The target was the UPF0201 protein Msed_1787 from Metallosphaera sedula.

Target sequence: MTRIVVTAEIRPSEDEDKVKVAVANFFSFKSSKVEEGKYRLFVAESDTLSSLSKFHRVLREERILDAARKYLRRGIEGDRLTFMIHKQAAYVGKITFVDSENESPLGPITYTVFHRDLEAVVDWLAPRTSRGRPLWDNPMPED

Starting nanobody, numbered sequentially along the chain: DVQLVESGGGLVQAGGSLRLSCAASGFTISDYFTYWGRQAPGKGREWVSGIIPRSGITAYASSVKGRFTISRDNAKNTLYLQMNNLKPEDTALYYCAKDSRKNGLGPSYWGQGTQVTVSS

Predicted starting complex, target first:
Amino acid sequence: MTRIVVTAEIRPSEDEDKVKVAVANFFSFKSSKVEEGKYRLFVAESDTLSSLSKFHRVLREERILDAARKYLRRGIEGDRLTFMIHKQAAYVGKITFVDSENESPLGPITYTVFHRDLEAVVDWLAPRTSRGRPLWDNPMPED
Amino acid sequence: DVQLVESGGGLVQAGGSLRLSCAASGFTISDYFTYWGRQAPGKGREWVSGIIPRSGITAYASSVKGRFTISRDNAKNTLYLQMNNLKPEDTALYYCAKDSRKNGLGPSYWGQGTQVTVSS
């Protein structure tokens, strides 16, 4: 079963609506909530890979497939794929991968993807390239 | 007091160039997310370009990529927008904006704007 969870902190004095836009720019979630904790946490969820269609498109528009593939492949651990992107950049529609939470001021946007074939998900999102163009037209895996 | 004063607008023929300036006071421009927006007659406000303080990441709306360049001069506390190869659809009131949250995504403070008119 496909399950995608995308989270972003809403730090003190941050605008909740802007944080939601930052997440929504690359993730078409079905449901969301705000969880309490040290910081408020916006949590968005989906059960389909098609919720990442905007993410898929923008990786190509920014011509960052090689970099994306590196981050995504390193994010596979067991039955889940985890990676982070810069929250402020996401608000303005730009995907910028980060390695640690400190690289995105006031926290990153964190993606967690559960799927039966995470290698196929990575190959779909960020296939191998030649001169910045994908070598194959990899289809979206089945949910 | 936070103030953002835009200047450099005017009338220019299609294909021409303009450089907009936004003089900031009451805060250090490099500490905040700052950006340009625009509003054409009868349309809502459109995000144009921004520069993120710590990382220095610049971003552009797809409609202006390759034609517009955002920059800042920290010594003058001024944000710039170099606009090249202008088109009639770029006609708008251009605003600079400052995020209210240092290094974050808070409510925005906007300037009064400077008019750019591109004739065919």

All structures and binding effects described here were predicted by computation, and none was measured.

## Variant 1: L105->P

The L105->P variant's predicted engagement with the target faded sharply. In the binder's CDR3, L105 had packed against target K18, Q88 and Y91, while its backbone hydrogen-bonded to target E14 and the backbone of D15. With proline, no reliable pose emerged. Proline lacks a backbone NH and has less reach than leucine, so it probably compromised both hydrogen bonding and packing. The starting sequence remained the working design.

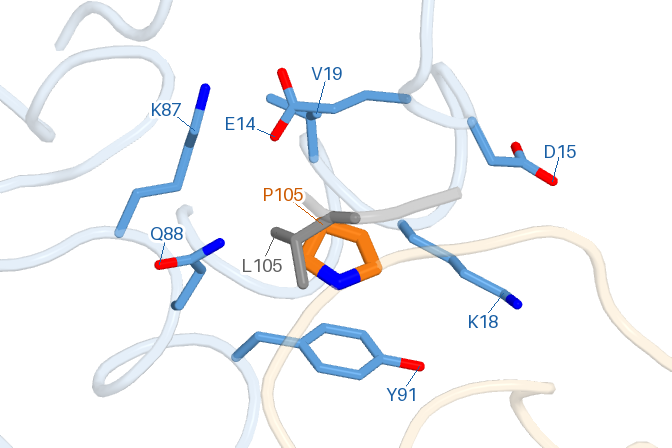
L105->P is shown with the old side chain in gray, the new one in orange, and target E14, D15, K18, V19, K87, Q88 and Y91 in blue. These views use one predicted model apiece and draw its polar contacts as dashes; the text counts only contacts that most of the models share.

## Variant 2: N103->K

The N103->K variant's computed affinity was far lower than that of the working design. N103, in CDR3, had only grazed target Q88, P105 and L106, yet the lysine variant could not be placed with confidence. Such light contacts did not explain the loss, though a long, charged side chain may have been hard to accommodate here. Asparagine stayed.

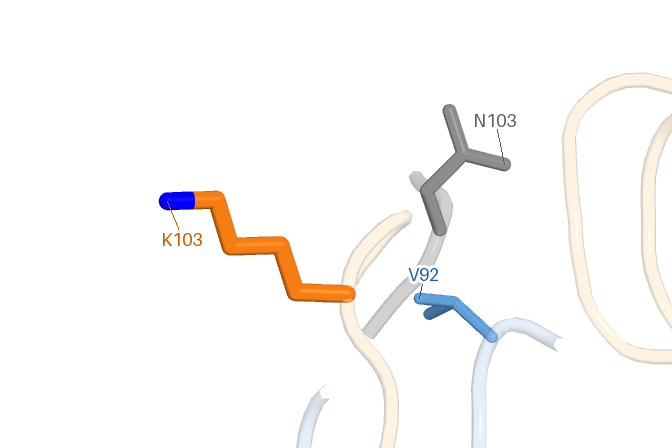
N103->K is shown with target V92, the old binder overlaid on the new pose.

## Variant 3: R101->L

When introduced into this binder, R101->L impaired predicted binding. The CDR3 arginine had hydrogen-bonded to the backbone of target P12 and rested against target S13 and L106. Leucine's side chain could not supply that bond, but without a dependable pose the cause remained uncertain. The substitution was dropped.

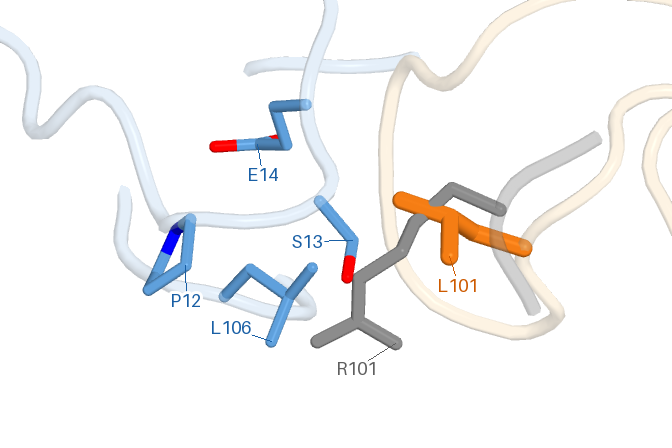
R101->L is shown with target P12, S13, E14 and L106.

## Variant 4: R101->T

The R101->T variant's modelled engagement remained about steady. Threonine kept the packing on target S13 but lost the P12 bond and the L106 contact. Elsewhere, binder F33 traded target Y91 for Q88, binder R54 bonded to the backbone of target N102, and binder N103 settled against target P105. Arginine's hydrogen bond thus appeared dispensable, making its loss an incomplete explanation for the leucine result. The working design kept R101.

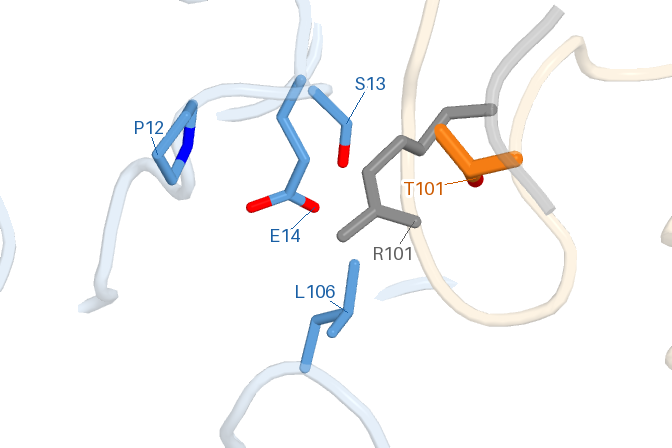
R101->T appears alongside target P12, S13, E14 and L106.

## Variant 5: L105->E

Compared with the working design, the L105->E variant had much lower predicted affinity. No trustworthy pose replaced leucine's contacts with target E14, D15, K18, Q88 and Y91. Unlike proline, glutamate retained a backbone NH, which suggested that the nonpolar side chain mattered in its own right. The nearby positive charge of target K18 apparently did not compensate, and L105 was retained.

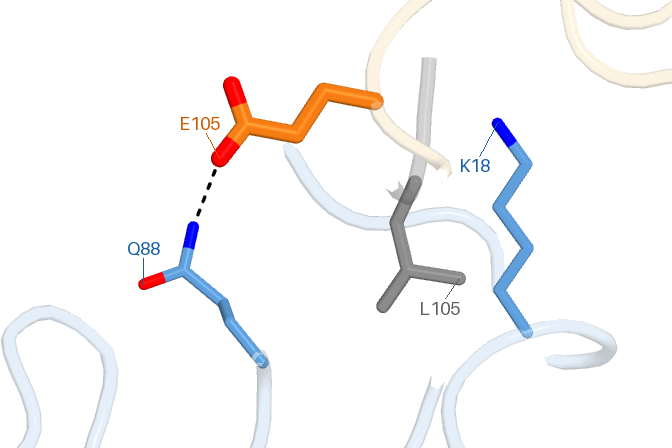
L105->E is shown with target K18 and Q88, the old binder overlaid on the new pose.

## Variant 6: S55->A

Introducing S55->A had essentially no effect on computed binding. In CDR2, S55 had just brushed target H86, and alanine made no lasting contact, while binder N103 gained packing against target P105. The serine hydroxyl seemed to contribute little. The substitution was not carried forward.

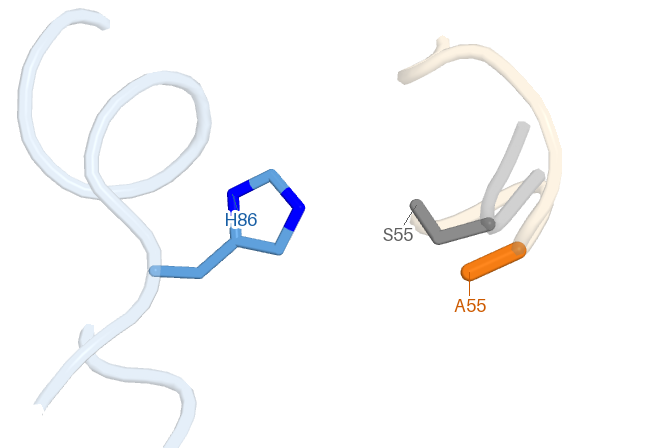
S55->A is shown with target H86.

## Variant 7: R54->S

The R54->S variant's engagement was predicted to hold roughly steady. Shortening this CDR2 side chain removed its contact with target P105. Binder I57 also lost target T96, and binder T58 lost its backbone bond to target K94. Meanwhile, binder F33 shifted from target Y91 to Q88, and new hydrogen bonds joined binder Y35 to target K18 and the binder's N103 backbone to target Q88. Gains and losses may have balanced. R54 stayed.

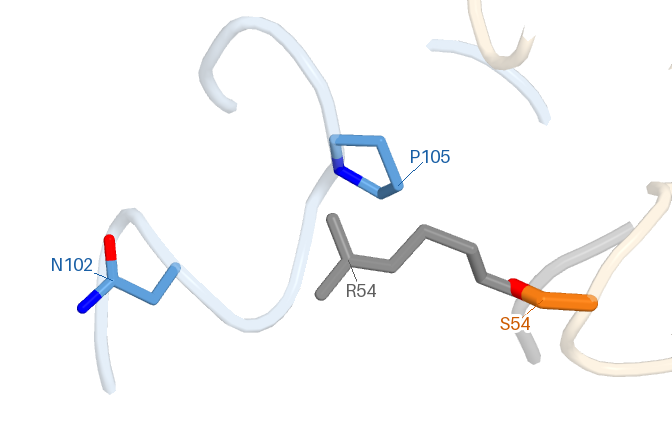
R54->S appears with target N102 and P105.

## Variant 8: G106->Y

The G106->Y variant's expected affinity was lower than the working design's. The backbone of G106, in CDR3, had hydrogen-bonded to target K18, and with tyrosine the binder's placement became uncertain. A large ring may have crowded the site or disfavored a backbone shape available to glycine. Glycine was kept.

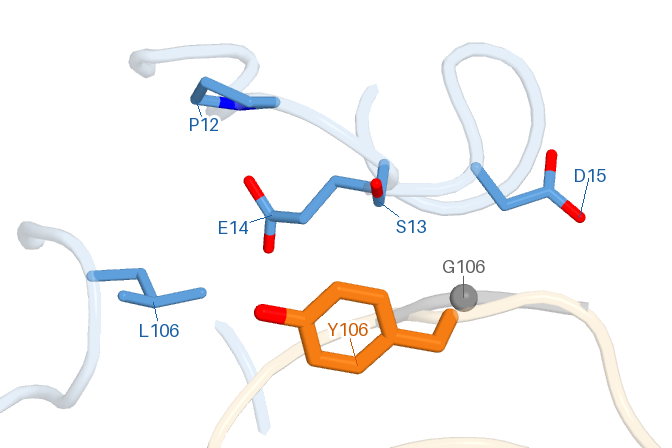
G106->Y is shown with target P12, S13, E14, D15 and L106.

## Variant 9: R101->I

When introduced into the binder, R101->I improved predicted binding. Isoleucine gave up arginine's contacts with target P12 and L106 and lay against target S13 and E14, while binder N103 gained packing on target P105.

Isoleucine and threonine both branch at the beta carbon, whereas leucine branches farther out. Early branching may have suited this target loop, with isoleucine offering more nonpolar surface than threonine. R101->I entered the working design.

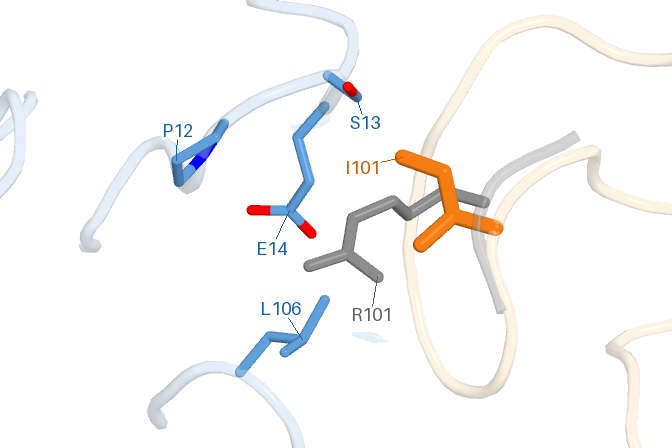
R101->I is drawn with target P12, S13, E14 and L106.

## Variant 10: L105->K

The L105->K variant's computed engagement fell steeply. In the working design, L105 had packed against target K87, Q88 and Y91 and kept its backbone bonds to target E14 and D15. Lysine yielded no convincing pose. Both charges had now fared badly here, consistent with a cost for burying a charged group where leucine had fitted. Leucine remained.

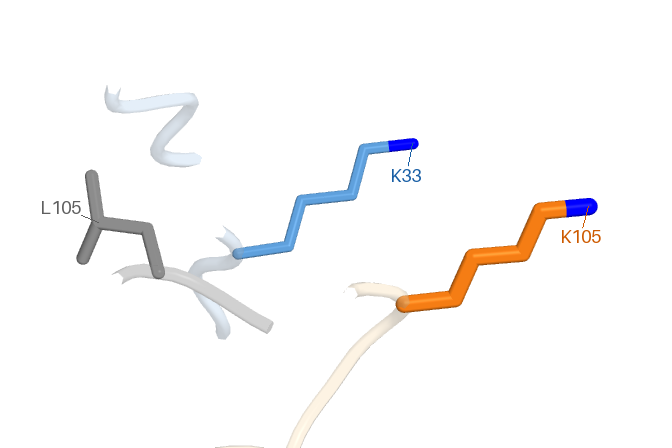
L105->K is shown with target K33, the old binder overlaid on the new pose.

## Variant 11: N103->G

The N103->G variant's predicted affinity was higher than that of the working design. Asparagine had packed against target P105, whereas glycine only skimmed target Q88, P105 and L106, so added contact did not explain the gain. Glycine may have eased a turn in CDR3 or relieved crowding, which would also fit the poor result with lysine. N103->G was carried forward with R101->I.

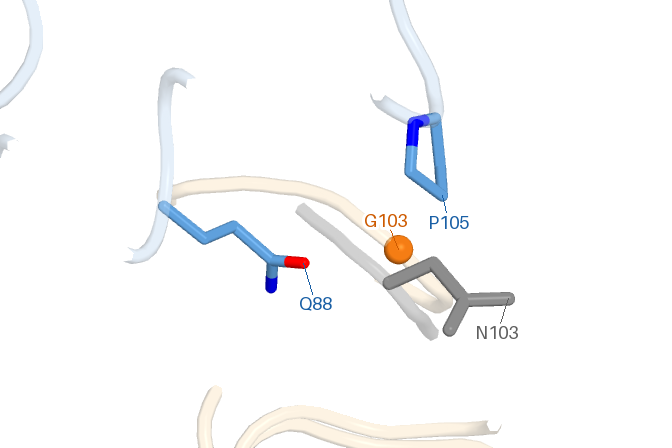
N103->G appears with target Q88 and P105.

## Variant 12: P53->Q

Placing P53->Q in this binder left modelled binding about unchanged. The CDR2 proline had scarcely reached target Q88, and glutamine formed a hydrogen bond to it, but binder F33 lost its packing on target Y91. That loss, or the cost of taking polar groups out of water, may have offset the new bond. P53 was retained.

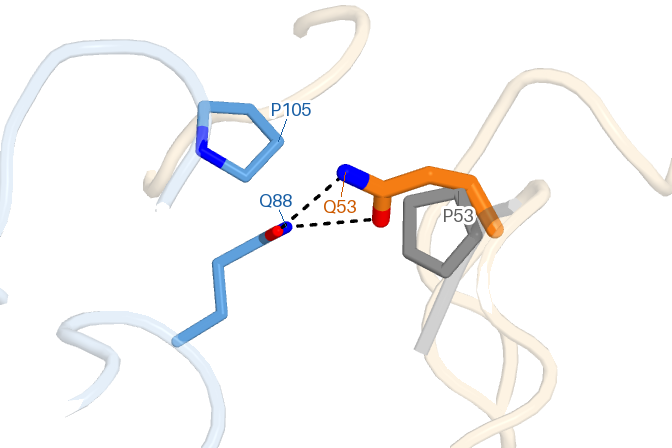
P53->Q is shown with target Q88 and P105.

## Variant 13: F33->S

The F33->S variant's predicted engagement intensified. In CDR1, phenylalanine had packed against target Y91 and V92, whereas serine hydrogen-bonded to target Q88. Binder Y35 took over both of the ring's contacts, and binder I52 also reached target V92, although binder G104 lost its backbone bond to target Q88.

The smaller residue probably let its neighbors cover the nonpolar patch on this target helix while it supplied a polar contact of its own. F33->S joined the working design.

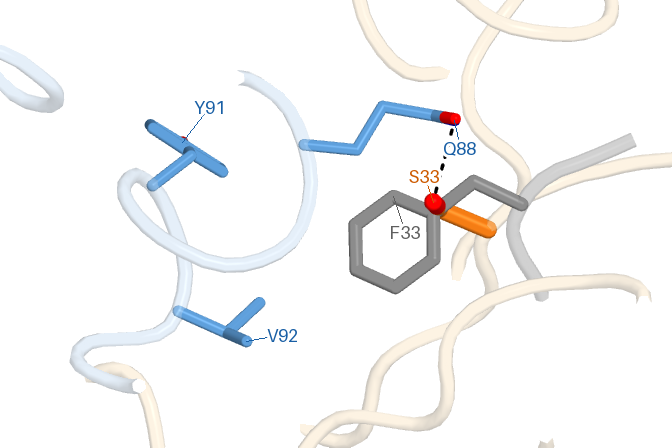
F33->S is drawn with target Q88, Y91 and V92.

## Variant 14: S33->Y

The S33->Y variant's computed affinity was lower than that of the updated working design. Tyrosine packed against target V92 but gave up serine's bond to target Q88. Binder Y35 lost target Y91 and V92, and binder I52 lost target A89.

Hydrogen bonds from binder R54 to the target's N102 backbone and from the binder's G104 backbone to target Q88 apparently did not compensate, nor did packing of binder I57 on target H86. As with phenylalanine, a ring here seemed to keep binder Y35 off the helix. S33 stayed.

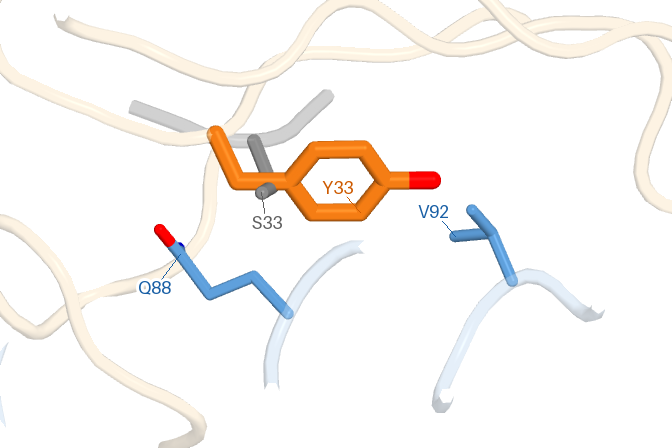
S33->Y is shown with target Q88 and V92.

## Variant 15: P107->F

When introduced into this binder, P107->F was predicted to impair binding. The CDR3 proline had made only glancing contact with target S13, D15 and K18. Phenylalanine packed against target D15, but binder I52 lost its contact with target A89. Proline's rigidity may have helped shape the loop, a role the added packing could not replace. The substitution was not kept.

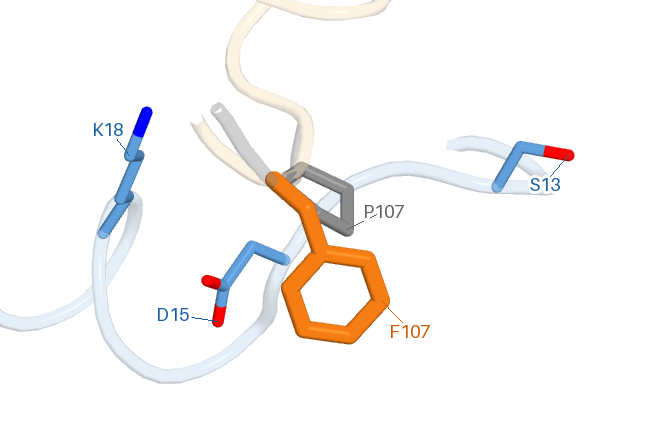
P107->F appears with target S13, D15 and K18.

## What the predictions favored

The best design combined F33->S, R101->I and N103->G. It was predicted to bind far better than the starting nanobody, with moderate confidence in its modelled interface.

Final sequence: DVQLVESGGGLVQAGGSLRLSCAASGFTISDYSTYWGRQAPGKGREWVSGIIPRSGITAYASSVKGRFTISRDNAKNTLYLQMNNLKPEDTALYYCAKDSIKGGLGPSYWGQGTQVTVSS

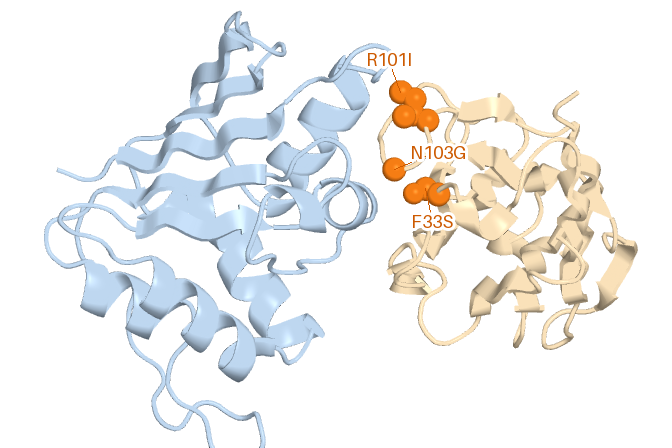
The whole final complex is shown with the target in pale blue, the binder in pale orange, and the side chains that differ from the start as orange spheres.

In CDR3, the predictions favored leucine at binder position 105, which finally packed among target K18, V19, K87, Q88 and Y91 and made backbone bonds to target E14 and D15. They also favored nonpolar, beta-branched isoleucine at 101, glycine at 103 and 106, and proline at 107. Target K18 was held by a salt bridge from binder D99 and hydrogen bonds from binder G106 and S108, though D99 and S108 were never varied.

In CDR1, a small polar residue was preferred at 33, bonding to target Q88 while binder Y35 covered target Y91 and V92. Binder W47, I52, I57 and A59, also untested, completed the packing across target Q88, A89, V92, K94 and T96. The substitutions tried at binder positions 53 to 55 made little difference.

The predictions argued against proline or a charge at binder position 105, lysine at 103, leucine at 101, and aromatic rings at 33, 106 and 107.